# Mutating an antibody Fv against Ig-like protein group 2

The target was Ig-like protein group 2 from Mucilaginibacter yixingensis, possibly a single domain of it. All structures and binding outcomes here were predicted computationally, and none was measured in an experiment.

Target sequence: MKVKRIYGILFLILMIGAFSCQKADLQSVLQSISFNDQTLNLKVGDTQTLKPVFTPDSFSTLPVVWSTGDESVVTVSQTGIIYATSPGTTWVSVKDKNSATKGKLVIVVTN

Starting design: VH: QVQLQESGPGLVKPSETLSLTCSISGVSIDDGGRSWIRQSPGKGLEWIGYILNEEYISYNPSLKSRLTISVDTSKNQFSLKITSVTAADTAVYYCASQEDNTNNAFVYWGQGTPVTVSS VL: EIVLTQSPATLSVSPGGRASLSCRASQSVGGSLSWYQQKPGQAPRLVIYGASRRATDISPRFSGSRSGTDFNLTISRMQSGDFAVYFCQQTNLFPYTFGQGTKLEIK

Folding the sequences together gives this model.
Amino acid sequence: MKVKRIYGILFLILMIGAFSCQKADLQSVLQSISFNDQTLNLKVGDTQTLKPVFTPDSFSTLPVVWSTGDESVVTVSQTGIIYATSPGTTWVSVKDKNSATKGKLVIVVTN
Amino acid sequence: QVQLQESGPGLVKPSETLSLTCSISGVSIDDGGRSWIRQSPGKGLEWIGYILNEEYISYNPSLKSRLTISVDTSKNQFSLKITSVTAADTAVYYCASQEDNTNNAFVYWGQGTPVTVSS
Amino acid sequence: EIVLTQSPATLSVSPGGRASLSCRASQSVGGSLSWYQQKPGQAPRLVIYGASRRATDISPRFSGSRSGTDFNLTISRMQSGDFAVYFCQQTNLFPYTFGQGTKLEIK
């Protein structure tokens, strides 16, 4: 066994305790927001409600902020409803209101 | 704060490959879109290409057959390769990045790196 | 490809004066038109996005406007830091394109 990774029984006990704390912290913290598809193709005038995936899914009711890269191409409501305004390529993002955790979906609008 | 920094060789021989890397700090490479833009005394600013994610990359048609843009999310970097370079590829090369709610504008720019194509 | 034509190529303005720069698109770009300022040896800096919205930390002396495919950048009460080259850019359709620039110089 390598010396730096195994320092005896005392270090092993400390590592076990640290691992347990890390597991509890991870379950209490939003890890990611994502979408099942990476890109959404729309025609001008299309509307759709976006369904982001939260990890862990216990966070699915968090308050979020929706935004678009370019509102002249696609708009998004505070409830995740998008409307394709004109041809172009941009993205829609969804952010946890209280952290930096954010998801992005590519939007391609054609006639 | 968001910072972009270009790196790569400043001198490239004709017919060889120009290769540049943009390092991003202060934001994930997955936020918004990323672009390579170049500027030459004779041609002004020229958009080279754009990456939104691994599935969505767009190239300037005038250069498309010679271009590769790729991303390394583990290093928070994206790269540019231009094959078969000529003197016409001599320019200052910028990487640039978008931000939400800015109508696809490029909000953040690297300082630029000069590349000369010369034997 | 969408061509952006800037005019004039060079504009001379006295300090404290007012500058008006034009950018015309060859076809519709919607509101996806931005303006950048570039000083010698520096990268472009975003000044206006969405045709008329000021970027972060940009003085209210800068304003942008749109009439169809014609776009204008106006700078009032010109200060020494405003003399630079200005570029417009469209980001509506690929390939993204820039205008050729307007050099704004001290009279």

Residues are numbered sequentially along each chain, without an antibody numbering scheme.

The starting Fv sat across several target strands and their adjoining loops. In CDR-H3, VH D100 formed a salt bridge with target K102 and hydrogen bonds with W91 and S93, while VH N101, N103 and N104 paired with the backbone of target T68 and G69. CDR-H1 reached target K104, and CDR-H2 lay against Q38, T89, W91 and V106. VL met the target's D70 to S72 loop, P87 and T89.

Each design was built from, and compared with, the best so far, called the working design.

## G to V at VH position 32, S to G at VL position 32

This pair gave a much poorer predicted binder, with no reliable pose. VH G32 had hydrogen-bonded through its backbone to target K104, and VL S32 had bonded to target D70 and S72. Valine may have crowded CDR-H1, and glycine lacks serine's hydroxyl, so either could have been responsible.

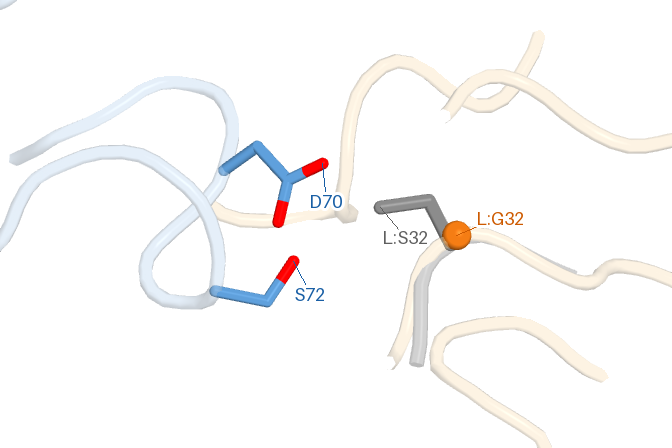
S to G at VL position 32, overlaid on the earlier pose near target D70 and S72, with the old side chain gray, the new orange and target residues blue. Dashes in these pictures mark polar contacts in a single prediction; some don't hold up in repeat predictions, and the text doesn't count them.

## N to H at VH position 103, L to V at VL position 93

Binding was expected to be far weaker, and the complex could not be placed confidently. VH N103 had paired with the backbone of target G69 and bonded to D70, where a histidine ring might fit badly. VL L93 had only grazed target G88.

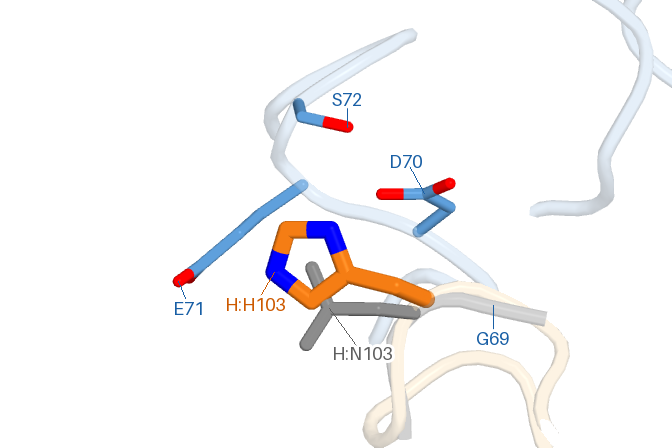
N to H at VH position 103, overlaid on the earlier pose near target G69 and D70.

## N to G at VH position 103, N to Q at VL position 92

Together these made a better predicted binder, which became the working design. VH G103 gave up the contact with target D70 but kept the backbone pairing with G69. VL Q92 retained the hydrogen bond to target P87's backbone and added one to S86, plausibly through its longer reach. Neither mutation was tested alone.

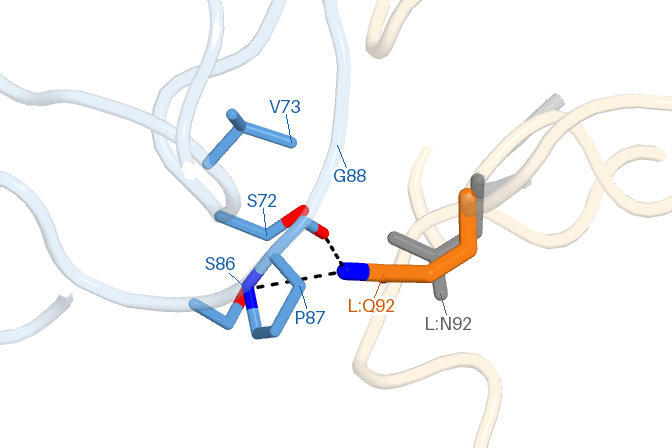
N to Q at VL position 92, beside target S86 and P87.

## G to P at VH position 32, Y to R at VH position 56

The result was a far poorer predicted binder without a dependable pose. VH Y56 had bonded to target T89 and rested on T89, V106 and V108, a largely nonpolar patch that probably suits a ring better than a charge. Proline could also have distorted CDR-H1, where VH G32 had lightly touched target W91 and K104.

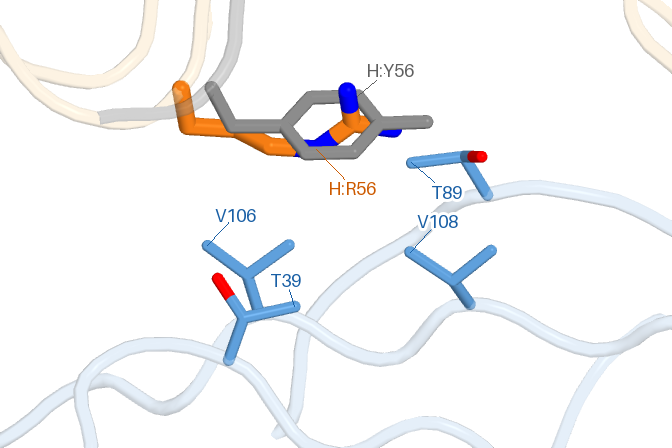
Y to R at VH position 56, overlaid on the earlier pose near target T89, V106 and V108.

## G to S at VL position 30

Serine here was expected to give a stronger binder and was carried forward. The glycine had made no consistent contact, whereas serine brushed target S72 and S86, and VL Q92 lost its bond to S86. These contacts hardly explain the gain; serine may have steadied CDR-L1.

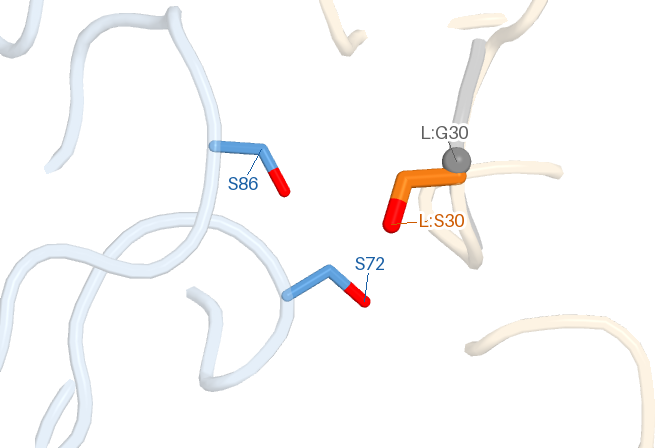
G to S at VL position 30, near target S72 and S86.

## Y to M at VH position 50, N to D at VH position 104

This design was a poorer predicted binder. VH D104 still bonded to target G69 and T90, but lost the bond to T89's backbone and put a negative charge beside D70, a likely source of repulsion. VH M50 lost tyrosine's faint contact with target W91. New bonds from VH T102 to target G69 and VL Q92 to target S86 did not compensate.

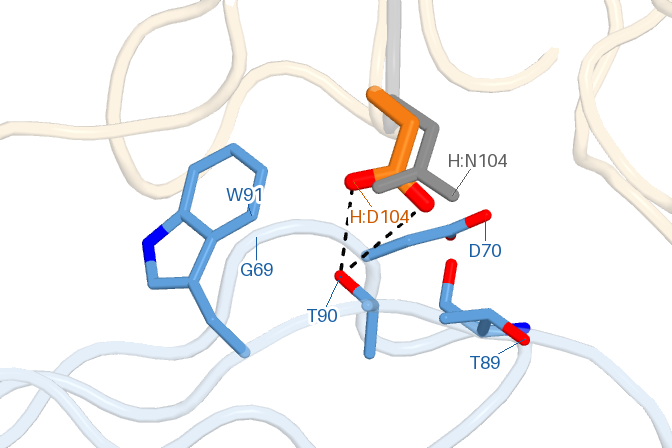
N to D at VH position 104, among target D70, T89 and T90.

## E to Y at VH position 99

Tyrosine alone produced a much poorer predicted binder. Both residues only skimmed target G69 and W91, so the contacts did not explain the drop.

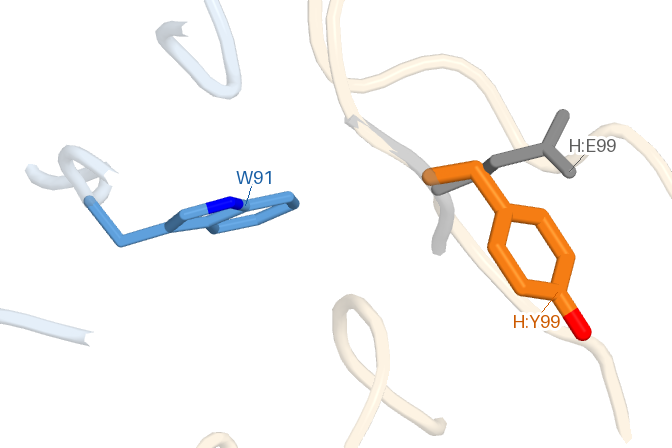
E to Y at VH position 99, near target W91.

## G to H at VH position 33, T to S at VH position 102

The Fv was expected to be a far weaker binder, and its placement became uncertain. VH G33 had lain at the edge of target W91, and VH T102 at the edge of G69. Histidine may have lacked room, though the lost threonine methyl could also have mattered.

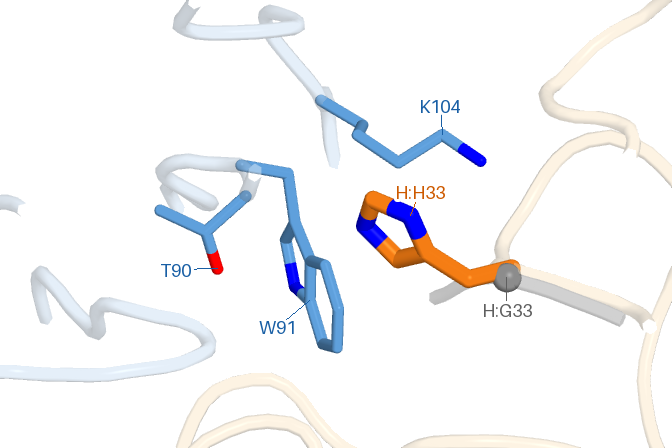
G to H at VH position 33, overlaid on the earlier pose near target W91 and K104.

## E to N at VH position 99

Asparagine gave a far poorer predicted binder, with no trustworthy pose. Glutamate had scarcely touched target G69 and W91, yet both larger and smaller uncharged replacements fared badly. Its charge or shape perhaps supported the CDR-H3 conformation.

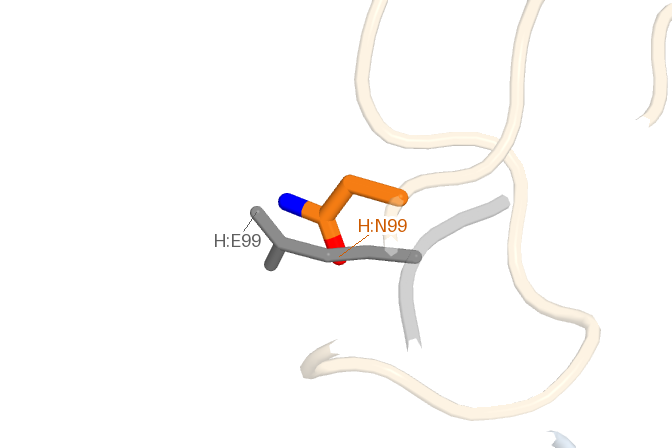
E to N at VH position 99, with no target residue close enough to draw.

## G to F at VH position 32, G to E at VH position 103

Predicted binding became much weaker, and no confident complex emerged. VH G32 and G103 had made backbone hydrogen bonds to target K104 and G69, respectively. Phenylalanine added considerable bulk, while glutamate would have brought like charge toward target D70 and E71.

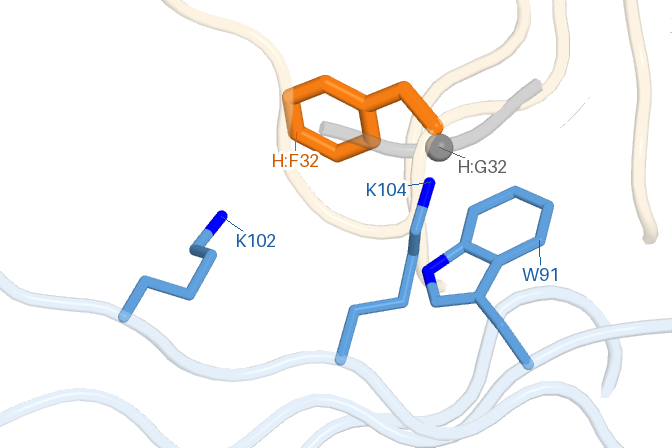
G to F at VH position 32, overlaid on the earlier pose near target W91, K102 and K104.

## Y to R at VH position 56, N to E at VH position 104

These mutations yielded a much poorer predicted binder whose pose was unresolved. Arginine removed the ring lying on target T89, V106 and V108. Glutamate replaced an amide that had bonded to target T89 and T90, possibly repelling D70 as aspartate may have done.

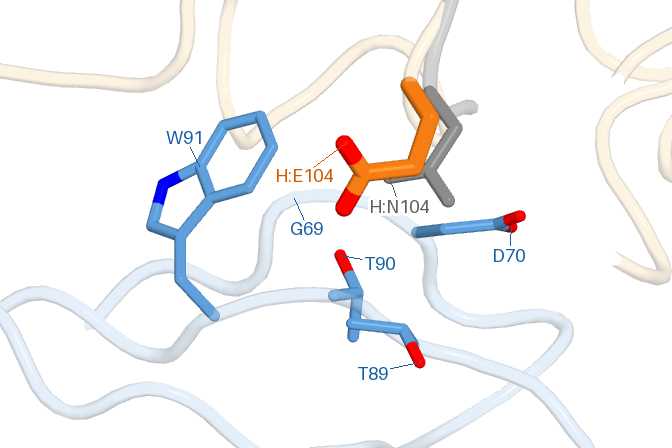
N to E at VH position 104, overlaid on the earlier pose near target D70, T89 and T90.

## D to L at VH position 30, F to V at VL position 94

Predicted binding was essentially unchanged, and the working design stayed. VH L30 kept the bond to target K104, which used the binder's backbone and so needed no particular side chain. VL V94 lost phenylalanine's contact with target T89, and VH Y56 lost its bond to that residue. Either these losses mattered little or leucine offset them.

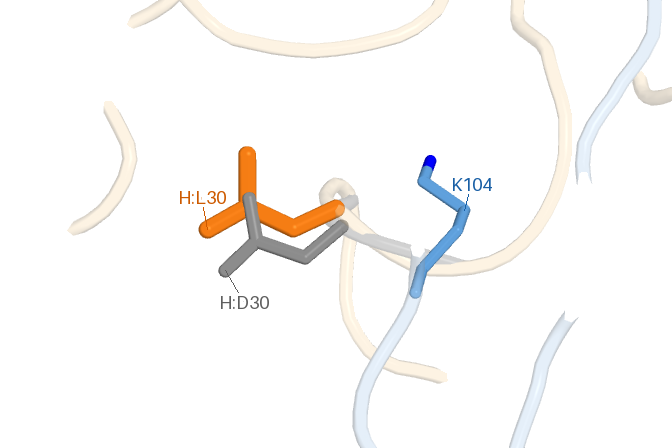
D to L at VH position 30, beside target K104.

## Q to V at VH position 98

With valine, the design was expected to be a much weaker binder. It still rested against target W91, as glutamine had, but VH N104 lost its hydrogen bond to target T90. Glutamine may have helped position that part of CDR-H3.

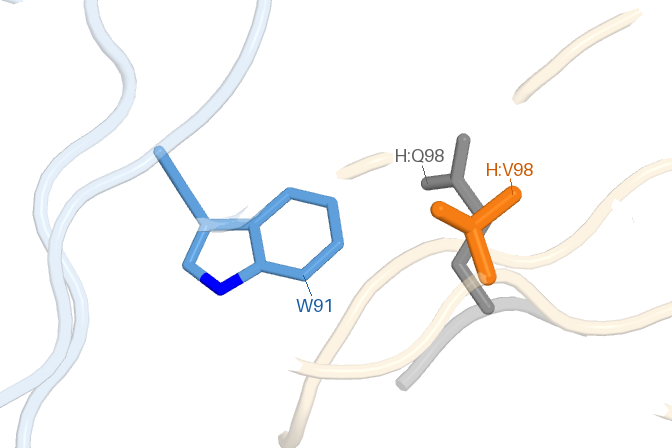
Q to V at VH position 98, against target W91.

## G to F at VH position 32, G to I at VH position 33

Replacing both glycines made a far poorer predicted binder. VH I33 packed against target W91, and bonds appeared from VH D100 to target S67 and VL Q92 to target S86. However, VH positions 32 and 52 both lost their backbone bonds to target K104, suggesting that the added bulk disturbed the fit.

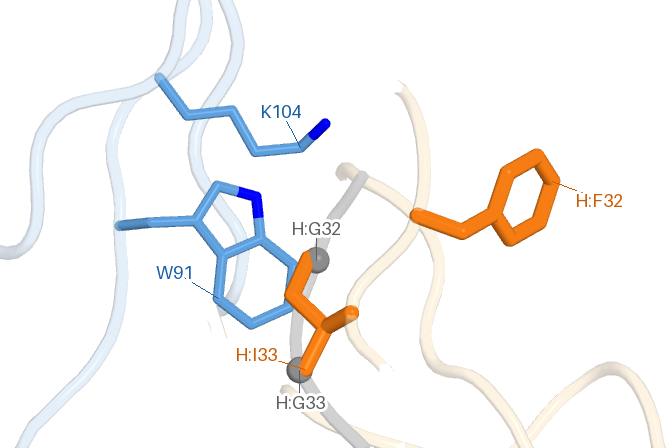
G to F at VH position 32 and G to I at VH position 33, near target W91 and K104.

## N to T at VH position 101

Threonine left a much poorer predicted binder with an uncertain pose. Asparagine had bonded to target S67 and paired with T68's backbone. A shorter, branched side chain may have upset both interactions.

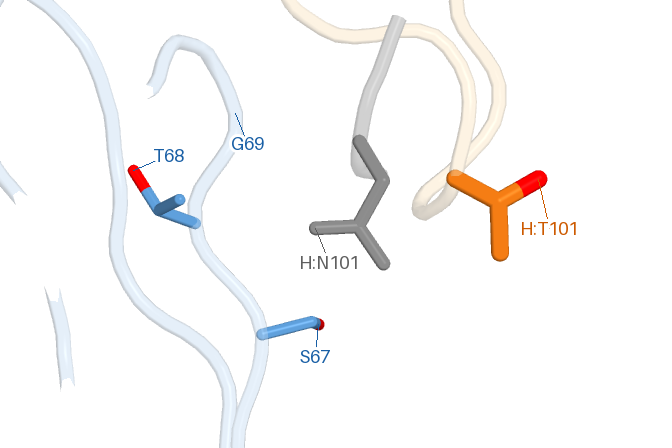
N to T at VH position 101, near target S67, T68 and G69.

## S to T at VL position 32

This added methyl group was expected to make a far weaker binder, and no reliable pose remained. Serine had bonded to target D70. Threonine also has a hydroxyl, so crowding or altered geometry was the likelier cause.

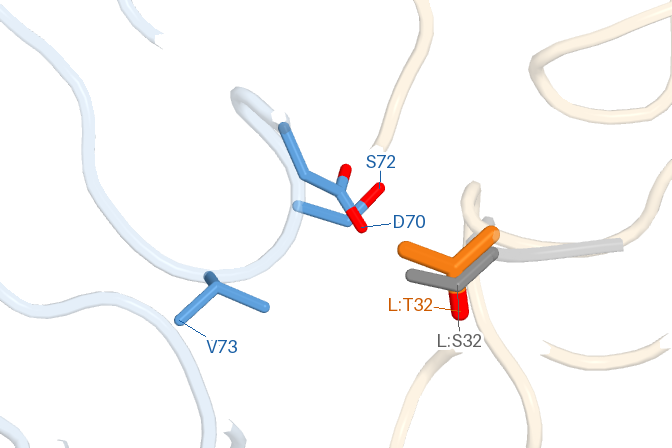
S to T at VL position 32, overlaid on the earlier pose near target D70 and S72.

## E to D at VH position 55, G to N at VH position 103

The combination was a better predicted binder and became the working design. Restoring VH N103 recovered the hydrogen bond to target D70 while preserving the pairing with G69. VH D55, like glutamate, only grazed target Q38. The recovered bond was a plausible cause, but the mutations were not separated.

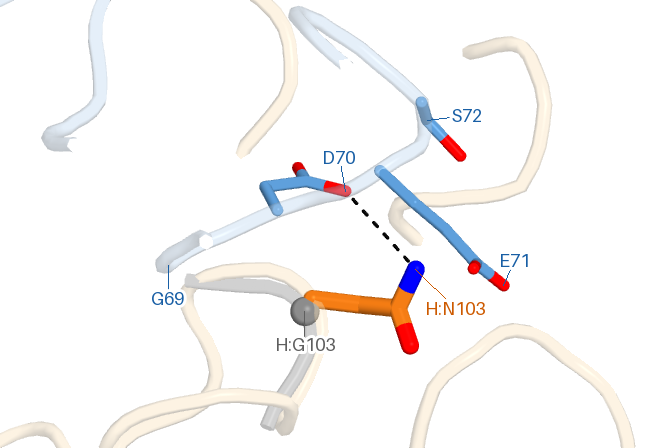
G to N at VH position 103, beside target G69 and D70.

## The best design

The best design was a far better predicted binder than the start, with a confidently modelled interface. It carried E to D at VH position 55, G to S at VL position 30 and N to Q at VL position 92.

Final design: VH: QVQLQESGPGLVKPSETLSLTCSISGVSIDDGGRSWIRQSPGKGLEWIGYILNEDYISYNPSLKSRLTISVDTSKNQFSLKITSVTAADTAVYYCASQEDNTNNAFVYWGQGTPVTVSS VL: EIVLTQSPATLSVSPGGRASLSCRASQSVSGSLSWYQQKPGQAPRLVIYGASRRATDISPRFSGSRSGTDFNLTISRMQSGDFAVYFCQQTQLFPYTFGQGTKLEIK

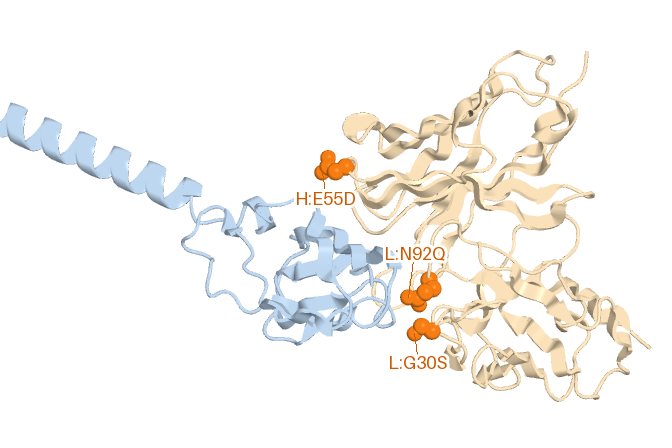
The final complex, with the target pale blue, the binder pale orange and side chains that differ from the start as orange spheres.

## What this target wants from a binder

The predictions favored a CDR-H3 that paired with the backbone of target T68 and G69, using asparagines at VH 101, 103 and 104, although glycine was tolerated at 103. VH D100, never mutated, supplied the charge facing target K102. VH Q98 and E99 were worth keeping despite modest direct contact.

Elsewhere, favored designs had glycines at VH 32 and 33, a tyrosine at VH 56 over target T89, V106 and V108, and VL R53, also untested, opposite target E71. In VL, the predictions preferred serines at 30 and 32, and the best design's Q92 reached the backbone of target S72 and P87.

They argued against branching at VH 98, VH 101 and VL 32. Less certainly, since these mutations came in pairs, they disfavored bulk at VH 32 and 33, arginine at VH 56, and acidic side chains at VH 103 and 104 beside target D70.